Minibinder variants against Streptomyces coelicolor single-stranded DNA-binding protein 2

The target was the SSB domain of single-stranded DNA-binding protein 2 from Streptomyces coelicolor.

Target sequence: MAGETVITVVGNLVDDPELRFTPSGAAVAKFRVASTPRTFDRQTNEWKDGESLFLTCSVWRQAAENVAESLQRGMRVIVQGRLKQRSYEDREGVKRTVYELDVDEVGASL

Starting binder sequence: SISRKELMRFLEEARAEYRENLRELIREGFPEDDLEIVKDFINEIEELMNATDEDAEEVLDKYYDVKSTFDSFMDNIYGEAANQ

Folding the sequences together gives this model.
């Protein structure tokens, strides 16, 4: 409970959400958000895209079905949730660390 | 690369962990719907343990997908419990 990292990310869906159901019927939707900051390039006097942040998001139950029905690749979204670090070992035995967002709120950014 | 023996140890440890989580949820009075979903994850682990025809690396990839999803579910239900 205490010490969870809550973040809000605004970005665009990379792909259509993937909706899955457990055998007992619980819905989960997974989607990736690309958040691309703009930086001012003083040499060209223009704004340009910086490096994108890609974040894998998961949402459960009714919100999962709503996401799958309402959101699609390319849509701009605002997502708020709890940022989690997860680890695994790949096939070479190398430990990999990934960050995923357990979504509390998500919506189209109009 | 992972050996079949190491893979089976990971899967056995995961099954034990998920069964312990199930016992805790029961003791804490979580709804039956949450318990059923944890049982679904236990069954998925057992199916991976029985997938002896599949390449060990492919089974490991599936295990990490199950683990990521299970961890997300547990975080979800404990987050909602805290909001009571």
């Amino acid at each position: 409970m205490a010490g969870e990292t809550v973040i809000t990310v605004v970005g665009n869906l990379v792909d259509d959400p993937e909706l899955r159901f457990t055998p007992s019927g619980a819905a989960v939707a997974k989607f990736r958000v690309a958040s691309t900051p703009r930086t001012f390039d003083r040499q060209t006097n223009e704004w340009k895209d910086g490096e994108s942040l890609f974040l894998t998001c998961s949402v459960w139950r009714q919100a999962a079905e709503n996401v799958a029905e309402s959101l699609q690749r390319g849509m701009r979204v605002i997502v708020q949730g709890r940022l989690k670090q997860r680890s695994y070992e790949d096939r070479e035995g190398v430990k990999r660390t990934v960050y995923e967002l357990d979504v509390d709120e998500v919506g189209a950014s109009l | 690369s992972i050996s079949r023996k190491e893979l089976m140890r990971f899967l056995e440890e995961a099954r034990a962990e998920y069964r312990e989580n199930l016992r805790e949820l029961i003791r804490e009075g979580f709804p039956e719907d949450d318990l059923e979903i944890v049982k679904d994850f236990i069954n998925e682990i057992e199916e991976l343990m029985n997938a002896t025809d599949e390449d060990a690396e492919e089974v490991l990839d599936k295990y990490y997908d199950v683990k990521s999803t299970f961890d997300s579910f547990m975080d979800n239900i404990y987050g909602e419990a805290a909001n009571q």

Every structure and effect described here came from a computational prediction of the complex, and none was measured.

Round 1 tried D75R in binder helix 3. D75 lay against target K84 and formed a salt bridge with R86, but sat near the like-charged D102. For this binder, the mutation was predicted to be about neutral. R75 paired with target D102 but brought its positive charge close to K84, and binder Y64 lost a hydrogen bond to the backbone of target E89. With both charges nearby, gains and losses probably cancelled. The starting design remained the running best.

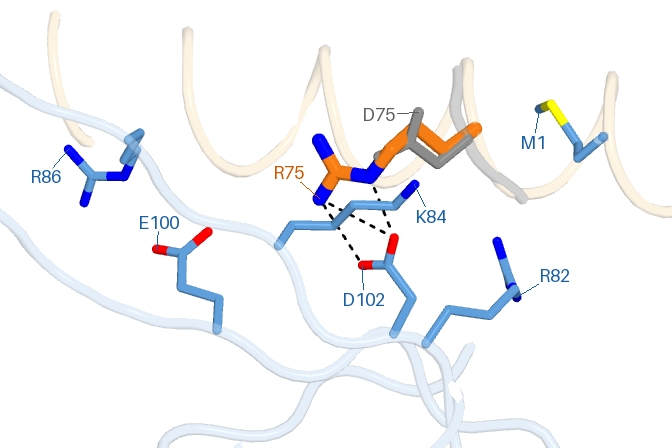
D75R among target R82, K84, R86, E100 and D102, with the old side chain gray, the new one orange and target residues blue. Each close-up shows one of several predicted models, with close polar atoms joined by dashes; the discussion ignores those that don't recur across predictions.

Round 2 tried N76Y in helix 3, where the asparagine rested on target W60. With the binder carrying tyrosine, its predicted affinity rose. Y76 kept the W60 contact and also reached target R61, suggesting that the larger ring covered more of this surface. N76Y was carried forward.

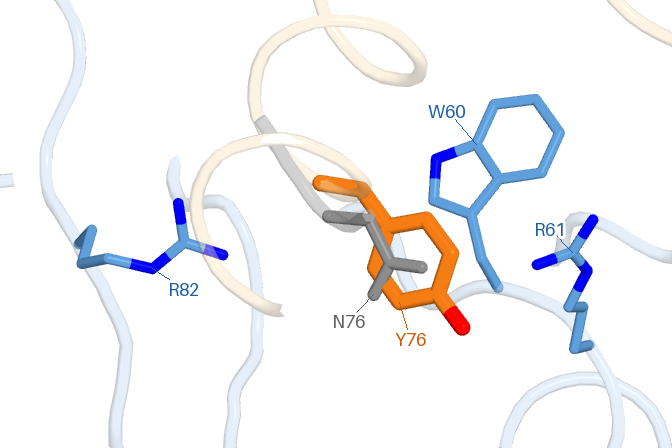
N76Y with target W60, R61 and R82.

Round 3 tried D40N in helix 2. D40 sat against target T22, P23 and S24, hydrogen bonding to T22 and S24, including the S24 backbone. The predicted consequence was far worse binding, and the mutation was dropped. The binder could not be placed reliably, so its new contacts were unknown. Asparagine is nearly the size of aspartate, which suggested that the site depended on the charged carboxylate and its ability to accept hydrogen bonds.

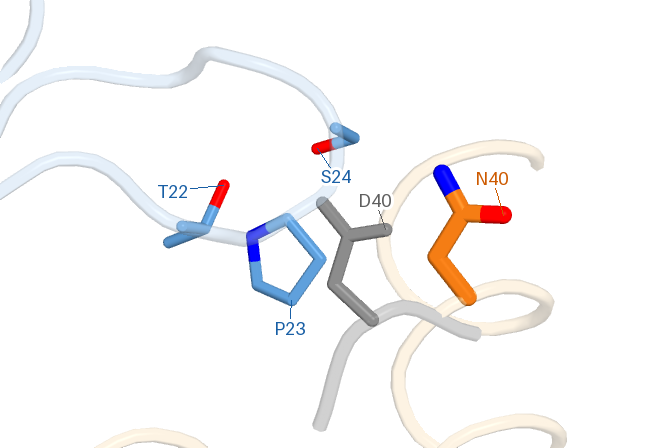
D40N with target T22, P23 and S24.

Round 4 tried S72R in helix 3, replacing a serine that hydrogen bonded to target W60 and D102. Modelled binding under this mutation was severely impaired, and S72 stayed. No dependable arrangement of the complex emerged. Arginine could in principle pair with D102, but it was probably too bulky for a spot occupied by a small hydroxyl side chain.

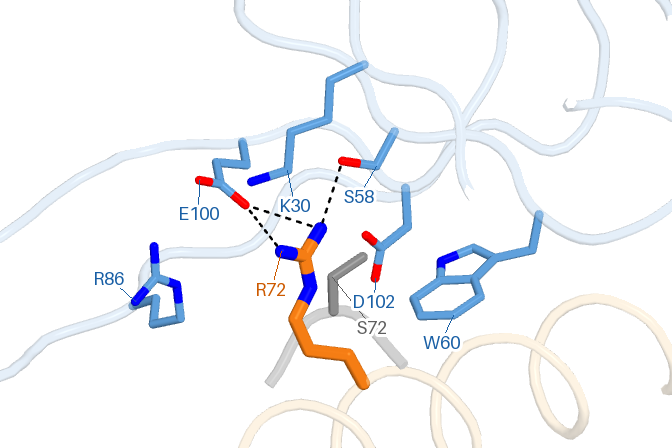
S72R with target K30, S58, W60, R86, E100 and D102.

Round 5 tried D40H, again replacing the aspartate bonded to target T22 and S24. Predicted binding with histidine worsened greatly, and D40 was kept. The binder's position was uncertain. Histidine is larger and usually uncharged, so the result fitted the idea that polarity alone could not stand in for the carboxylate.

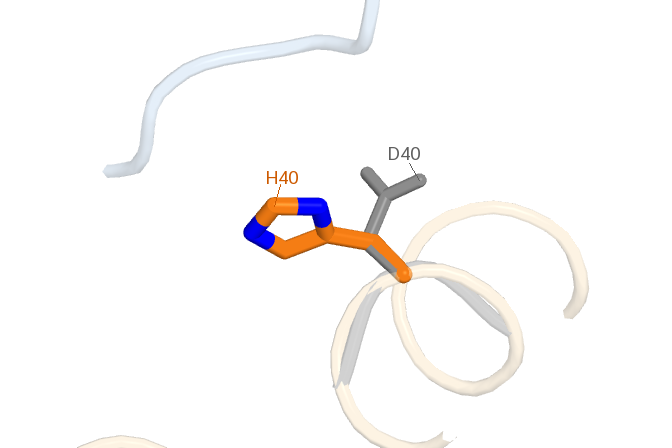
D40H, with the earlier binder superimposed on the variant.

Round 6 tried F73D in helix 3, where the phenylalanine lay against target W60. For this binder, the mutation was predicted to hinder binding severely, and it was discarded. The model settled on no trustworthy placement. Putting a short, charged group where an aromatic ring had met the tryptophan likely removed important nonpolar packing.

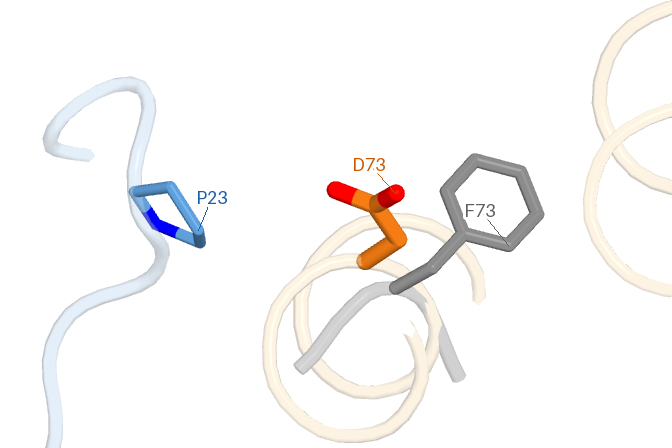
D73 and the superimposed earlier binder for F73D, with target P23.

Round 7 tried Y76H, changing the tyrosine that touched target W60 and R61. With the binder carrying histidine, its expected affinity fell. H76 still met W60 and added a hydrogen bond to target D102, but no longer reached R61. Binder Y64 also lost its packing with target Y88, and binder S72 and D75 lost hydrogen bonds to target W60 and R82, respectively. The new bond apparently did not repay these losses, and Y76 stayed.

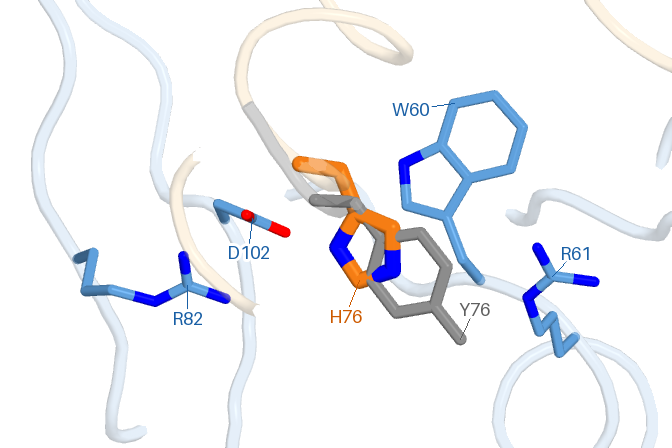
Y76H with target W60, R61, R82 and D102.

Round 8 tried F73I, putting a branched hydrophobic side chain in place of the ring on target W60. The computed consequence was much poorer binding, so F73 was retained. The complex was too uncertain for contacts to be read. Together with F73D, this suggested that the position needed the size or flat face of an aromatic ring as well as hydrophobicity.

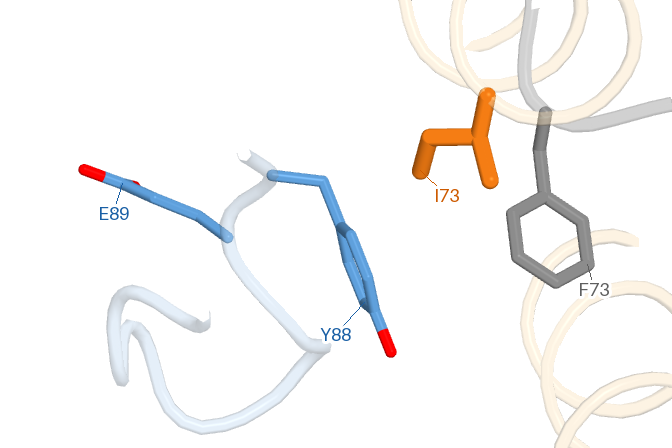
F73I with target Y88 and E89, the earlier binder superimposed.

Round 9 tried D33P in helix 2, where D33 made a backbone hydrogen bond with target R61. Predicted binding under this mutation was roughly preserved. P33 only grazed R61, while binder T69 gained a hydrogen bond to target K30, which may have offset the loss. The running best was unchanged.

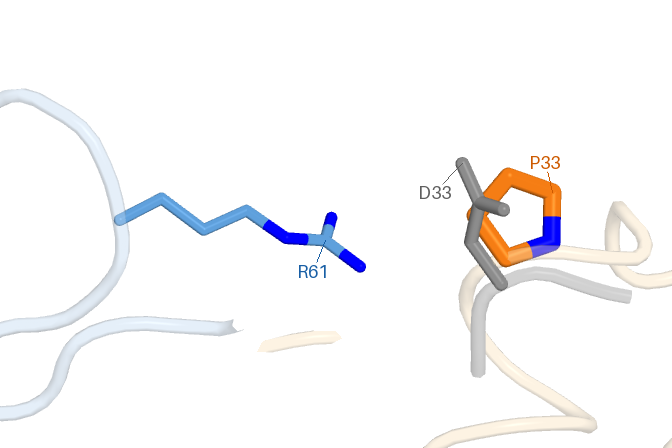
D33P with target R61.

Round 10 tried I37V in helix 2, shortening an isoleucine that rested on target A26. Predicted binding with valine improved greatly. V37 made only glancing contact with target T22, S24, A26 and R61, and binder F73 now reached R61. Removing a methyl group's worth of bulk may have let the helices seat better, although the contacts did not fully explain so large a gain. I37V joined N76Y in the running best.

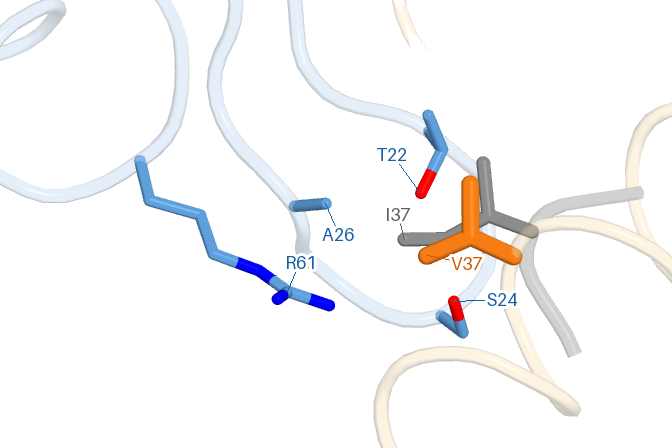
I37V with target T22, S24, A26 and R61.

Round 11 tried E57D in helix 3, where the glutamate touched R91 in a target loop. For this binder, the mutation made little predicted difference. D57 still touched R91, so the shorter acid seemed to serve equally well. E57 was kept.

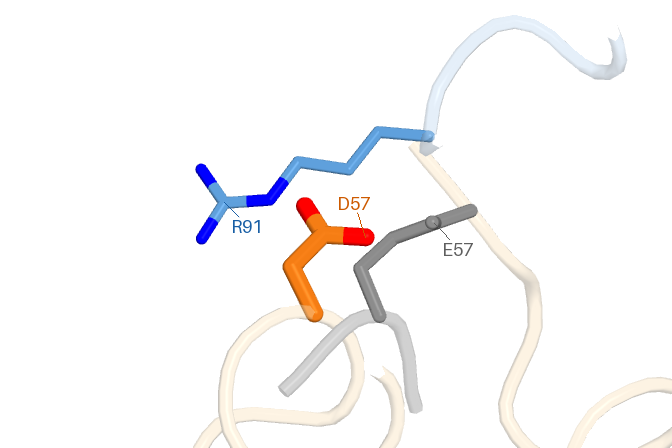
E57D with target R91.

Round 12 tried D34H in helix 2, replacing the salt bridge partner of target R61. With the binder carrying this mutation, its modelled affinity fell. H34 hydrogen bonded to R61, binder D33 exchanged its backbone hydrogen bond with R61 for a salt bridge, and binder F73 lost contact with that arginine. An acid at position 34 probably held R61 in a way that its neighbor could not reproduce. D34 stayed.

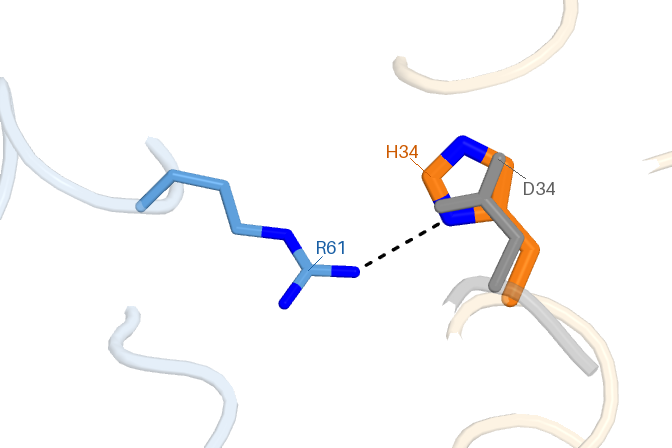
D34H with target R61.

Round 13 tried F73I on the running best that now carried V37, where F73 touched both target W60 and R61. The predicted consequence was far weaker binding. The binder adopted a different orientation, with I73 only brushing target R20, T22, V28 and W60. This again pointed to the ring as an anchor, and F73 was retained.

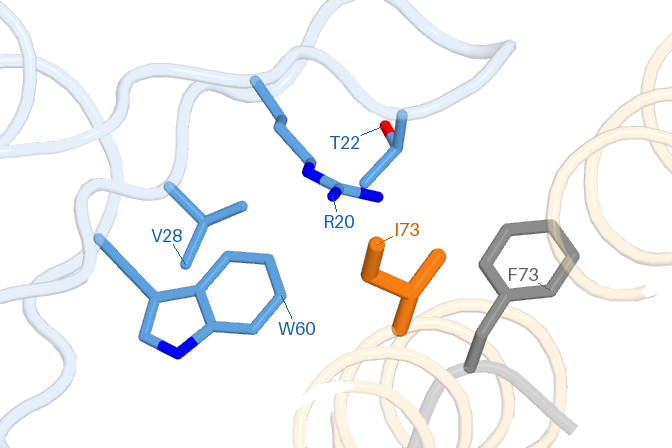
F73I with target R20, T22, V28 and W60, the earlier binder superimposed.

Round 14 tried G79R in helix 3, at a glycine with no consistent target contact. Predicted binding under this mutation was improved. R79 formed salt bridges with target E4 and D104 and lay against R82, despite their like charges. Binder D75 gained a salt bridge with R82, and its packing shifted from target K84 to R82 and D102. The long side chain seemed to extend the interface into a network of alternating charges. G79R was carried forward.

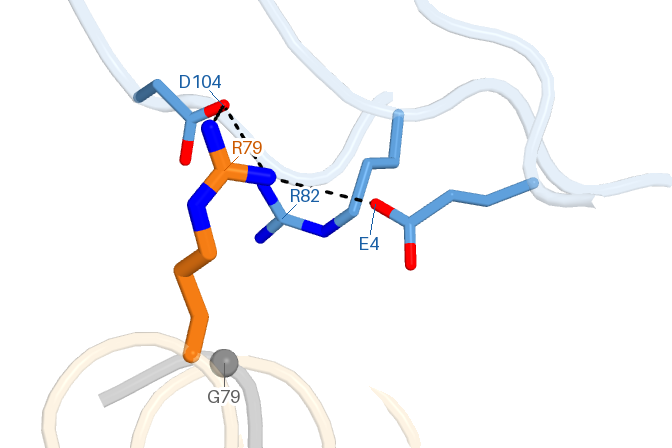
G79R with target E4, R82 and D104.

Round 15 tried E57D with R79 in place and E57 still resting on target R91. Predicted binding with aspartate held about steady. D57 kept the same contact, again suggesting that the length of this acid mattered little. The running best retained E57.

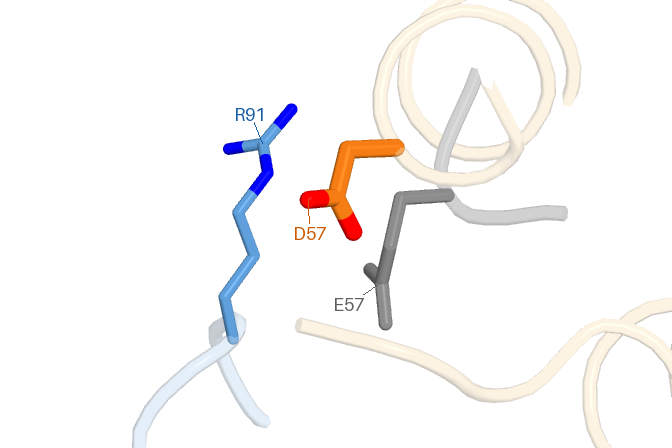
E57D beside target R91.

Round 16 tried D55E in a binder loop, where D55 only skimmed target R91. For this binder, the mutation was computed to be roughly neutral, and it was not adopted. E55 had no persistent target contact. Binder E57 and D75 lost packing with target R91 and R82, respectively, while binder R79 lost its salt bridge to target E4 and gained packing with D104. Those lost contacts were probably minor or compensated.

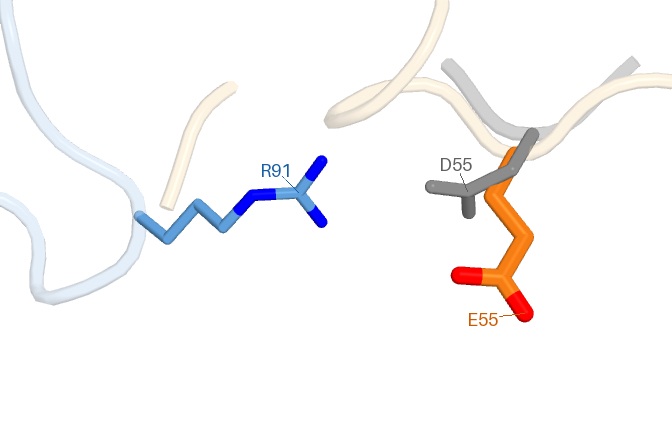
D55E with target R91.

The best design overall carried I37V, N76Y and G79R. It was predicted to bind far better than the starting design, and its interface was modelled with confidence.

Final binder sequence: SISRKELMRFLEEARAEYRENLRELIREGFPEDDLEVVKDFINEIEELMNATDEDAEEVLDKYYDVKSTFDSFMDYIYREAANQ

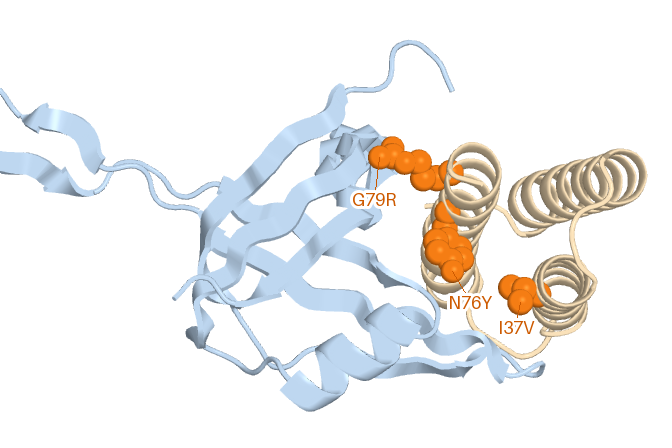
The final complex, with the target pale blue, the binder pale orange and the side chains changed by I37V, N76Y and G79R as orange spheres.

The predictions favored a binder that covered target W60 and R61 with aromatic rings, phenylalanine at position 73 and tyrosine at 76, beside a small serine at 72 that hydrogen bonded to target W60 and D102. On helix 2 they favored aspartate at 40 for target T22 and S24, aspartate at 34 for target R61, and valine over isoleucine at 37. Arginine at 79 added reach to target E4 and D104. Binder Y64, D65, S68 and T69 also contacted the target but were never varied, and positions 33, 55, 57 and 75 tolerated the substitutions tried. The predictions weighed most heavily against removing the carboxylate at 40, losing the ring at 73 or putting a bulky arginine at 72, and they also disfavored histidine at 34 or 76.